Engineer: The site on this DUF4431 domain-containing protein from Oxalobacteraceae mixes acidic side chains with aromatic rings, many of them on loops. A binder has to cover the greasy parts while giving the polar groups partners to replace the water they lose. Ours is a nanobody.

The target sequence: MRTVLKIASIALCSFSYMTVNAACLKYEPEEVTLAGKLHRETFPGSPNFESVADGDERETGFYLTLAQPICTQADSGSDRQAHESVREVQLVLSKEQYASLRPQLGQQLKLRGQLFSSFTGHHHADVLLRVDP

The starting binder: EVQLVESGGGLVQPGGSLRLSCAASGFTFRYYYMSWVRQAPGKGLEWIGRISRGGSTKYNPSLKSLVTISRDNSKNTLYLQMNSLRAEDTATYYCARERPGSYSPGLSSLAYWGQGTTVTVSS

The predicted pose of the binder on its target:
């Protein structure tokens, strides 16, 4: 009987708990690194963004549930709002990134990219991470 | 049918704490941003705050230090933790479901409301 439990090496950045980041994160073009649990969610899409049962399309995407809540700064001269307690981000990924990340669903990981705030019905979280290539 | 049922209200002394619950049914709870609102006797509605599908929060700045909103999507339940309560926090407290696609939080984004639960802060 072979029970092979592959424990993925968790690259926990334990040193990040010793350095307190007081400043809220900036939106794009600033680069950020976020740590959290990768998961998949399905939400209602077009045309009404209200109910799959009532005929709206299924929109399945990847999300990062953050290990530590973050905050974001408002952009001067734009509509991107400050958010004070962000616990999850929606990921903006290429087709290739979806394929490479799919095996890591359910695992803790770090992703690097640029933040922006929601502005359409396809954005199912307040803050989104455009993940670097 | 969309139903939101608040509970946990009652009499509490000044300086006390209280946790309110809102049980949701008749819709897919995890799809929706949710809000808490209150109305003190003889006053207008006051938006308390909102919580995203995944637990991110935004609060009315005047109440931010007094309240914490949380949710448990597996139990279809929204929570409001209130601390250091004062007589002016006496109100009927409502949970409400936000309209999808509303990016301006506040009263105008709310579509369905519960019946409310009454909190009285008195010595």
């Amino acid at each position: 009987m072979r029970t092979v439990l592959k424990i993925a090496s968790i690259a926990l950045c334990s040193f990040s708990y010793m350095t307190v980041n007081a400043a809220c994160l900036k939106y794009e073009p600033e680069e950020v690194t976020l740590a959290g649990k990768l998961h998949r969610e399905t939400f209602p899409g077009s045309p009404n963004f209200e109910s799959v049962a009532d005929g709206d399309e299924r929109e399945t995407g990847f999300y990062l549930t953050l290990a530590q809540p973050i905050c974001t700064q408002a952009d001067s001269g734009s509509d991107r709002q400050a958010h004070e307690s962000v616990r999850e981000v929606q990921l903006v990924l290429s087709k290739e990134q979806y394929a490479s990340l799919r095996p890591q669903l359910g695992q803790q990981l770090k992703l690097r990219g640029q933040l922006f705030s929601s502005f359409t019905g396809h954005h199912h979280a307040d803050v989104l991470l455009r993940v670097d290539p | 049918e969309v139903q939101l049922v608040e509970s946990g209200g009652g009499l509490v002394q000044p300086g006390g704490s209280l946790r309110l619950s809102c049980a949701a049914s008749g819709f897919t709870f995890r799809y929706y941003y949710m809000s808490w609102v209150r109305q003190a006797p003889g006053k207008g509605l006051e938006w308390i705050g909102r919580i995203s599908r995944g637990g991110s929060t935004k609060y009315n700045p005047s109440l931010k230090s007094l309240v914490t909103i949380s949710r448990d999507n597996s139990k279809n339940t929204l929570y409001l933790q209130m601390n250091s309560l004062r007589a002016e926090d006496t109100a009927t407290y409502y949970c409400a479901r936000e309209r999808p696609g509303s990016y301006s939080p506040g009263l105008s984004s709310l579509a369905y409301w519960g019946q409310g639960t009454t909190v009285t802060v008195s010595s």

Analyst: Every structure and outcome here is computed, and none comes from an assay. Numbering runs sequentially along each chain, without an antibody scheme.

Engineer: The first variant changes binder arginine 53 to methionine, glycine 54 to lysine and threonine 57 to glutamine in CDR2, plus tyrosine 103 to leucine in CDR3. True or false: predicted binding weakens.

Analyst: True, and by a lot. In the starting binder, Arg53 lies against target Phe43 and His124, Gly54 grazes Arg87 and Glu88, and Thr57 shares a backbone hydrogen bond with Ser85. Binder Tyr103 rests on target Phe119 and Thr120. The variant cannot be placed reliably, and no single swap can take the blame.

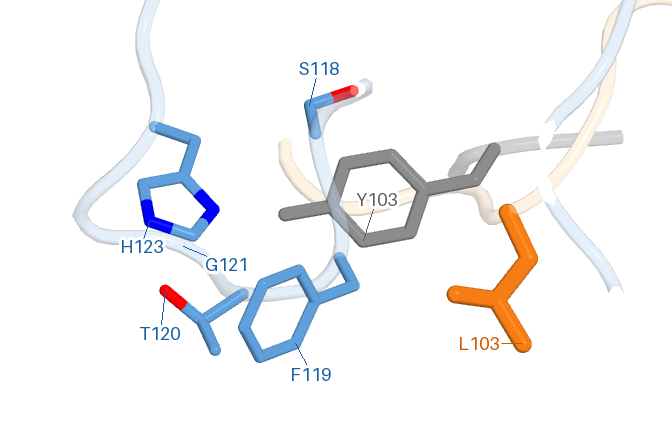
Tyrosine 103 to leucine is overlaid on the earlier pose near target Phe119 and Thr120, with the old side chain gray, the new one orange and target residues blue. These views use one predicted model apiece and draw its polar contacts as dashes; a bond that most other predictions lack is treated as absent in the text.

Engineer: Say whether arginine 53 to threonine, alone, raises predicted binding.

Analyst: It doesn't; predicted binding falls sharply, and no dependable pose emerges. Besides touching two target rings, binder Arg53 hydrogen-bonds to the backbone of target His124. A short, branched threonine probably cannot span those partners.

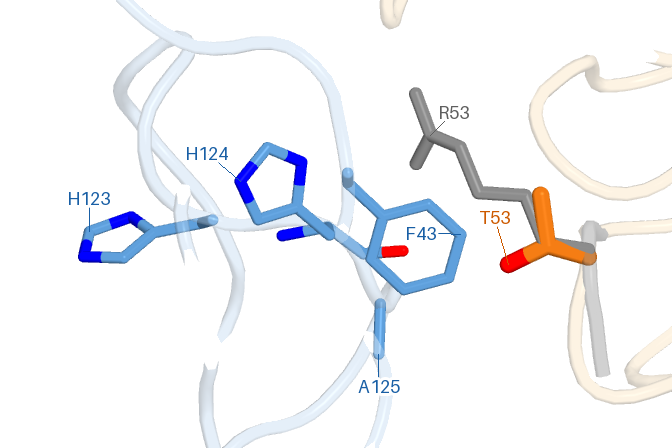
Arginine 53 to threonine is overlaid on the earlier pose beside target Phe43 and His124.

Engineer: Estimate whether tyrosine 33 to lysine, in CDR1, improves, impairs or maintains binding.

Analyst: It is predicted to impair it. Binder Tyr33 leans on target Asp126 and hydrogen-bonds to both its side chain and its backbone. Lysine might seem a natural partner for an acid, but this variant's placement is uncertain. Perhaps charge cannot replace the ring's shape.

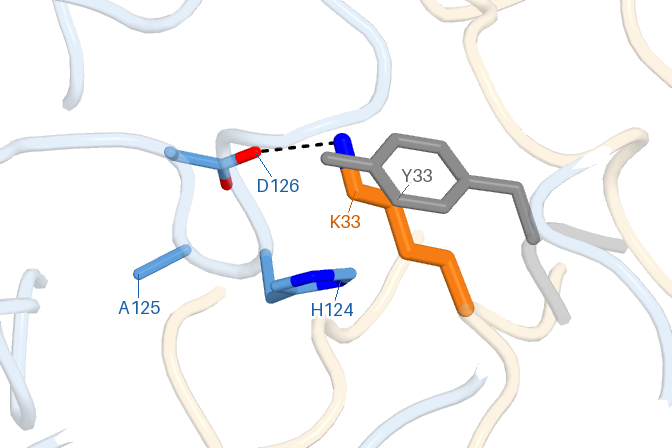
Tyrosine 33 to lysine is shown with target His124, Ala125 and Asp126.

Engineer: Characterise the outcome of tyrosine 31 to valine in CDR1, together with serine 52 to arginine in CDR2, arginine 53 to phenylalanine and tyrosine 103 to threonine.

Analyst: Greatly impaired binding is predicted, with no trustworthy pose. Beforehand, binder Tyr31 covers target Phe43 and Pro44, while Ser52 only brushes target Asp126. The swaps also remove Arg53 and Tyr103, the latter a hydrogen-bond partner for the target backbone at Thr120 and Gly121. Their effects cannot be separated, and the start remains the best design so far.

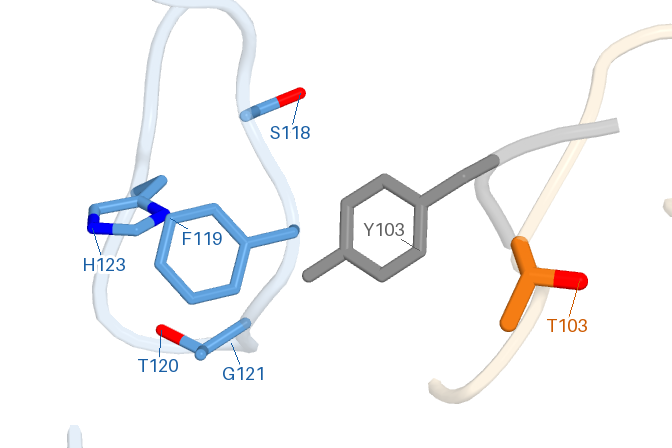
Tyrosine 103 to threonine is overlaid on the earlier pose near target Phe119, Thr120 and Gly121.

Engineer: True or false: threonine 57 to leucine makes a weaker binder in the predictions.

Analyst: False, it is predicted to be stronger, and the swap is kept. Either residue makes the same backbone-to-backbone hydrogen bond with target Ser85, so the contacts don't explain the gain.

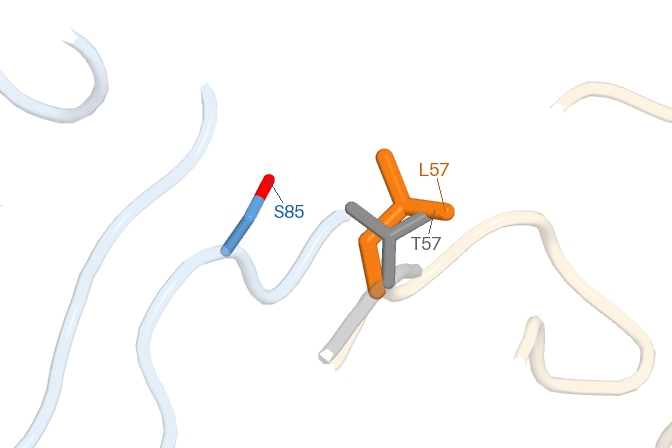
Threonine 57 to leucine is shown by target Ser85, with the old binder overlaid on the new pose.

Engineer: Say whether adding glycine 101 to methionine, in CDR3, raises modelled binding.

Analyst: It does raise modelled binding. Glycine hardly reaches target Gly121, whereas methionine settles against both Gly121 and Phe49. Its flexible, nonpolar side chain plausibly covers surface that glycine leaves open. Met101 joins Leu57 in the best design so far.

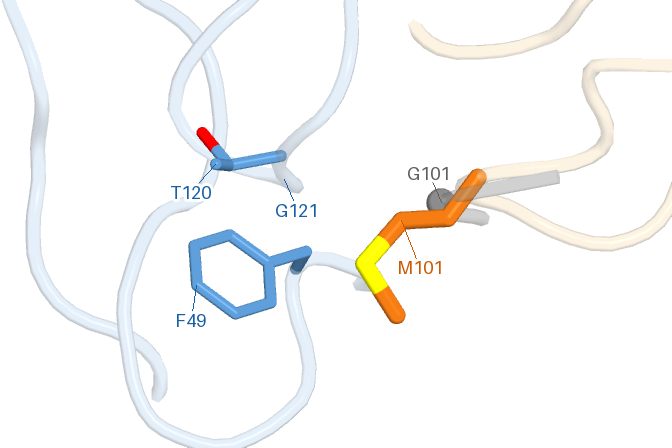
Glycine 101 to methionine is shown with target Phe49, Thr120 and Gly121.

Engineer: Estimate what reverting leucine 57 to threonine now does to binding.

Analyst: It likely impairs it, by the prediction. The backbone bond to target Ser85 persists, and binder Tyr103 even gains a backbone hydrogen bond to target Gln81. The contacts again offer no reason, but both directions of the swap favor leucine, which stays.

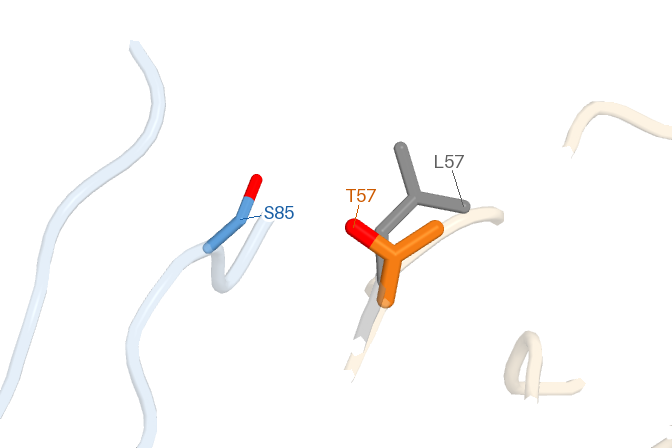
Leucine 57 to threonine is shown beside target Ser85.

Engineer: Characterise the binding outcome of glycine 54 to methionine.

Analyst: Improved binding is predicted. Glycine only skims target Arg87 and Glu88, while methionine nestles against Glu41, Phe43 and Glu88. Binder Ser52 and Ser56 also gain hydrogen bonds to target Glu88. Glutamates have nonpolar stems, so methionine may be filling space between those stems and the ring while steadying its polar neighbours. Met54 is carried forward.

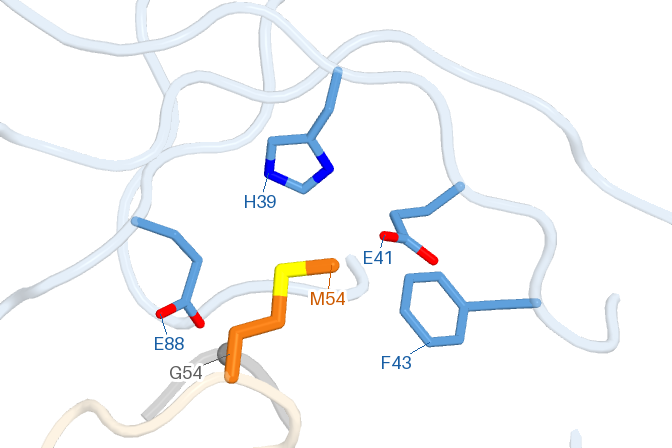
Glycine 54 to methionine is shown among target His39, Glu41, Phe43 and Glu88.

Engineer: Take lysine 58 to asparagine and tyrosine 59 to histidine in CDR2, with methionine 101 to glutamine and serine 104 to aspartate in CDR3. True or false: expected binding weakens.

Analyst: False, it is expected to strengthen. Binder position 58 trades a salt bridge with target Glu84 for hydrogen bonds to His83 and the Glu84 backbone. Binder His59 presses against Glu84 and bonds to it through backbone and side chain, where tyrosine scarcely made contact. The binder's framework Lys64 gains packing there too.

In CDR3, Gln101 keeps methionine's contacts with target Phe49 and Gly121, and Asp104 turns a faint touch on target Gln81 into a hydrogen bond. The richer polar network may explain the gain, but the credit belongs to the group, and all four swaps are kept.

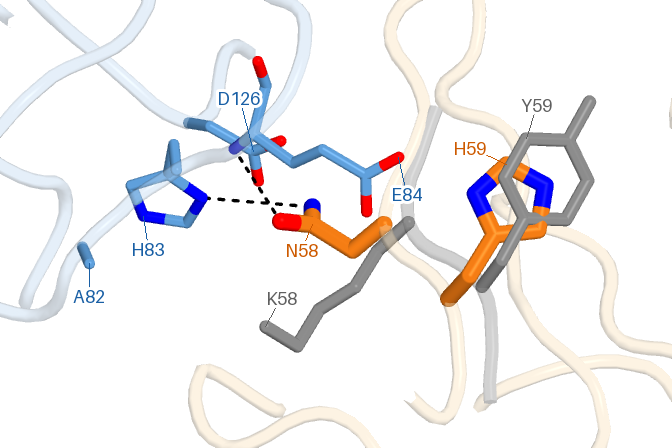
Lysine 58 to asparagine and tyrosine 59 to histidine are shown near target His83 and Glu84.

Engineer: Say whether aspartate 104 to leucine raises computed binding.

Analyst: It doesn't; computed binding is about flat. The hydrogen bond to target Gln81 gives way to packing against the same residue, which suggests that this bond is dispensable. The binder keeps Asp104.

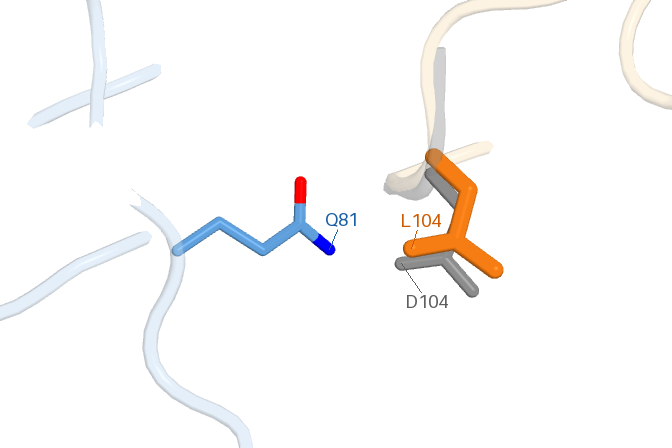
Aspartate 104 to leucine is shown beside target Gln81.

Engineer: Estimate the combined effect of arginine 53 to serine, methionine 54 to glycine, asparagine 58 to serine and tyrosine 103 to arginine.

Analyst: They are predicted to impair binding. Binder Ser53 still meets target Phe43 but loses His124. Gly54 gives up methionine's packing, which by now includes target Tyr63, and Ser58 loses asparagine's hydrogen bonds. Binder Arg103 stays against target Phe119 and Thr120, but lacks tyrosine's contact with Ser118 and its bonds to the target backbone.

Elsewhere, binder Ser52 and Ser56 let go of target Glu88, and binder Pro100 comes off target Phe49. Any of these losses could contribute, and the variant is dropped.

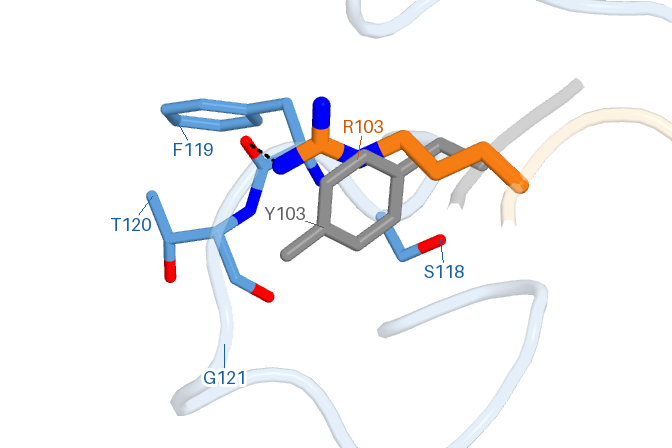
Tyrosine 103 to arginine is shown with target Ser118, Phe119, Thr120 and Gly121.

Engineer: Characterise the outcome of proline 105 to asparagine, in CDR3.

Analyst: Predicted binding is essentially unchanged. Both residues sit at the fringe, just grazing target Gln81. Binder Tyr103 picks up a backbone hydrogen bond to that glutamine without evident benefit, so Pro105 remains.

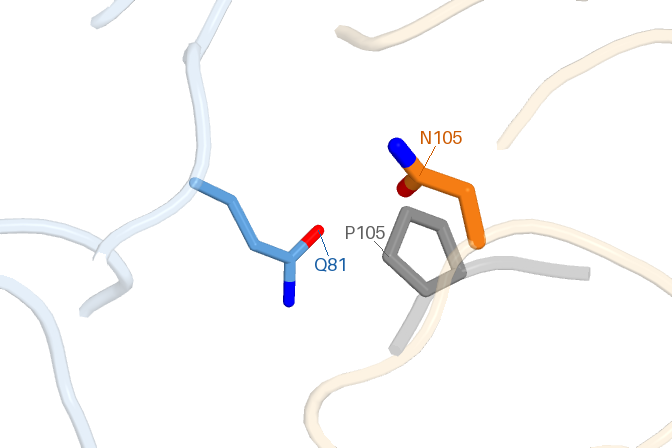
Proline 105 to asparagine is shown near target Gln81.

Engineer: True or false: tyrosine 33 to tryptophan weakens modelled binding.

Analyst: False; modelled binding barely shifts. Tryptophan loses the bond to the backbone of target Asp126, but keeps one to its side chain and spreads across His124 and Ala125 as well. Binder Arg53 gains a hydrogen bond to target His124. Set beside the lysine result, this suggests that position 33 suits an aromatic hydrogen-bond donor. Tyr33 stays.

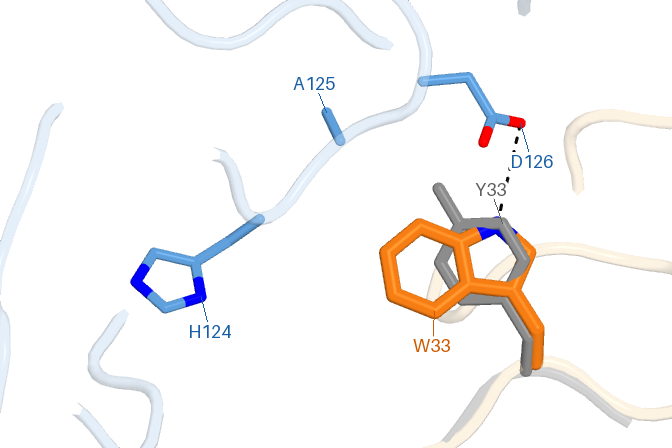
Tyrosine 33 to tryptophan is shown with target His124, Ala125 and Asp126.

Engineer: Say whether tyrosine 31 to methionine raises predicted binding.

Analyst: It doesn't; predicted binding drops steeply. Methionine touches target Glu41 and Phe43, leaving Pro44. Binder Arg53 also stops packing against target His124, and binder Met54 loses target Glu41 and Phe43. The tyrosine ring may help seat these CDR2 residues, and it is retained.

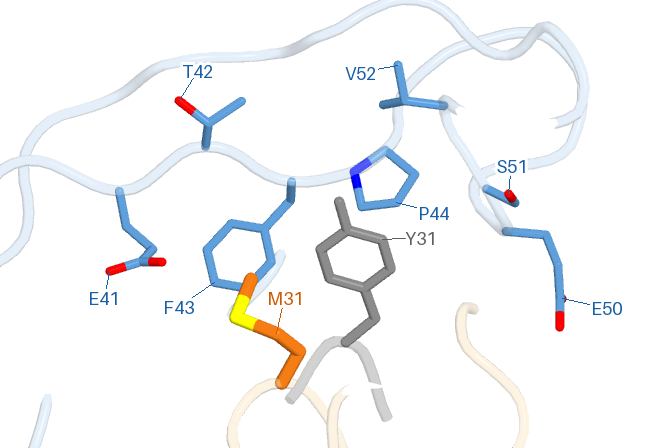
Tyrosine 31 to methionine is shown near target Glu41, Phe43 and Pro44.

Engineer: Estimate whether tyrosine 31 to arginine improves, impairs or maintains binding.

Analyst: It is expected to impair it severely. Arginine keeps target Pro44 but misses Phe43. Binder Tyr32 loses its hydrogen bond to the backbone of target Glu50, and Met54 again parts from target Glu41 and Phe43. Neither flexible replacement covers Phe43 and Pro44 together, which may be what the flat ring provides. The swap is not kept.

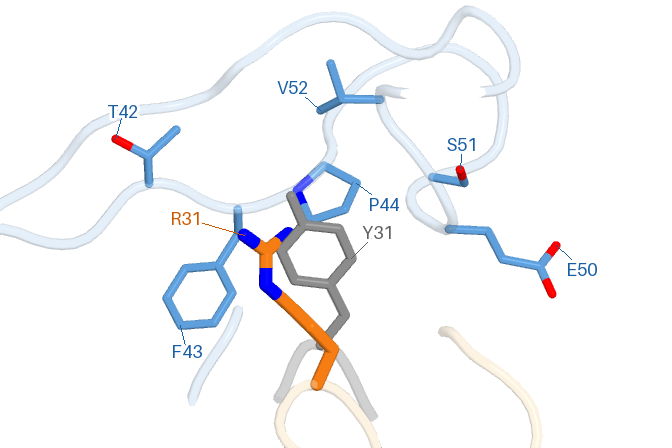
Tyrosine 31 to arginine is shown near target Phe43, Pro44 and Glu50.

Engineer: Which design comes out best overall?

Analyst: The one carrying Met54, Leu57, Asn58, His59, Gln101 and Asp104. It is predicted to bind far better than the start, and its interface is modelled with confidence.

Its sequence: EVQLVESGGGLVQPGGSLRLSCAASGFTFRYYYMSWVRQAPGKGLEWIGRISRMGSLNHNPSLKSLVTISRDNSKNTLYLQMNSLRAEDTATYYCARERPQSYDPGLSSLAYWGQGTTVTVSS

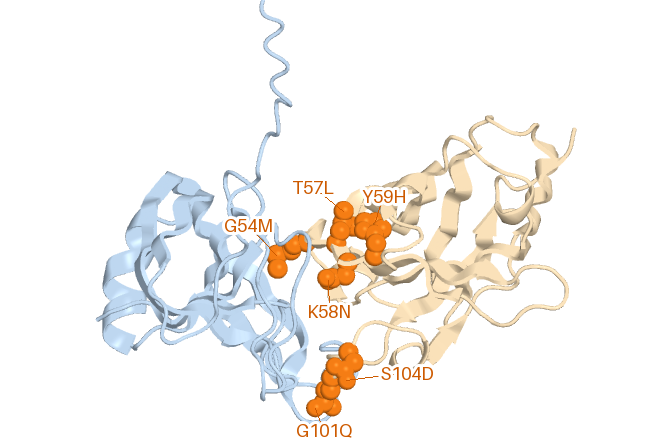
The whole final complex is shown with the target pale blue, the binder pale orange and side chains that differ from the start as orange spheres.

Engineer: So what does this target want from a binder?

Analyst: The predictions favor surrounding target Phe43 with a tyrosine at binder position 31, a long arginine at 53 that also reaches target His124, and a methionine at 54. Position 33 suits tyrosine or tryptophan facing target Asp126. Position 101 benefits from a side chain that reaches target Phe49, and leucine beats threonine at 57 for reasons the contacts don't reveal.

Hydrogen-bonding residues at binder positions 58 and 59 appear to suit target His83 and Glu84, and Tyr103 appears to suit the target loop from Ser118 to Gly121, though both inferences rest on combined swaps. Binder positions 104 and 105 tolerate the changes tried.

The predictions argue against trading the rings at 31 or 33 for flexible chains, shortening Arg53, or leaving glycine at 54 or 101. Despite the site's acids, they give no support to simply adding positive charge, and instead favor close packing with well-placed hydrogen bonds.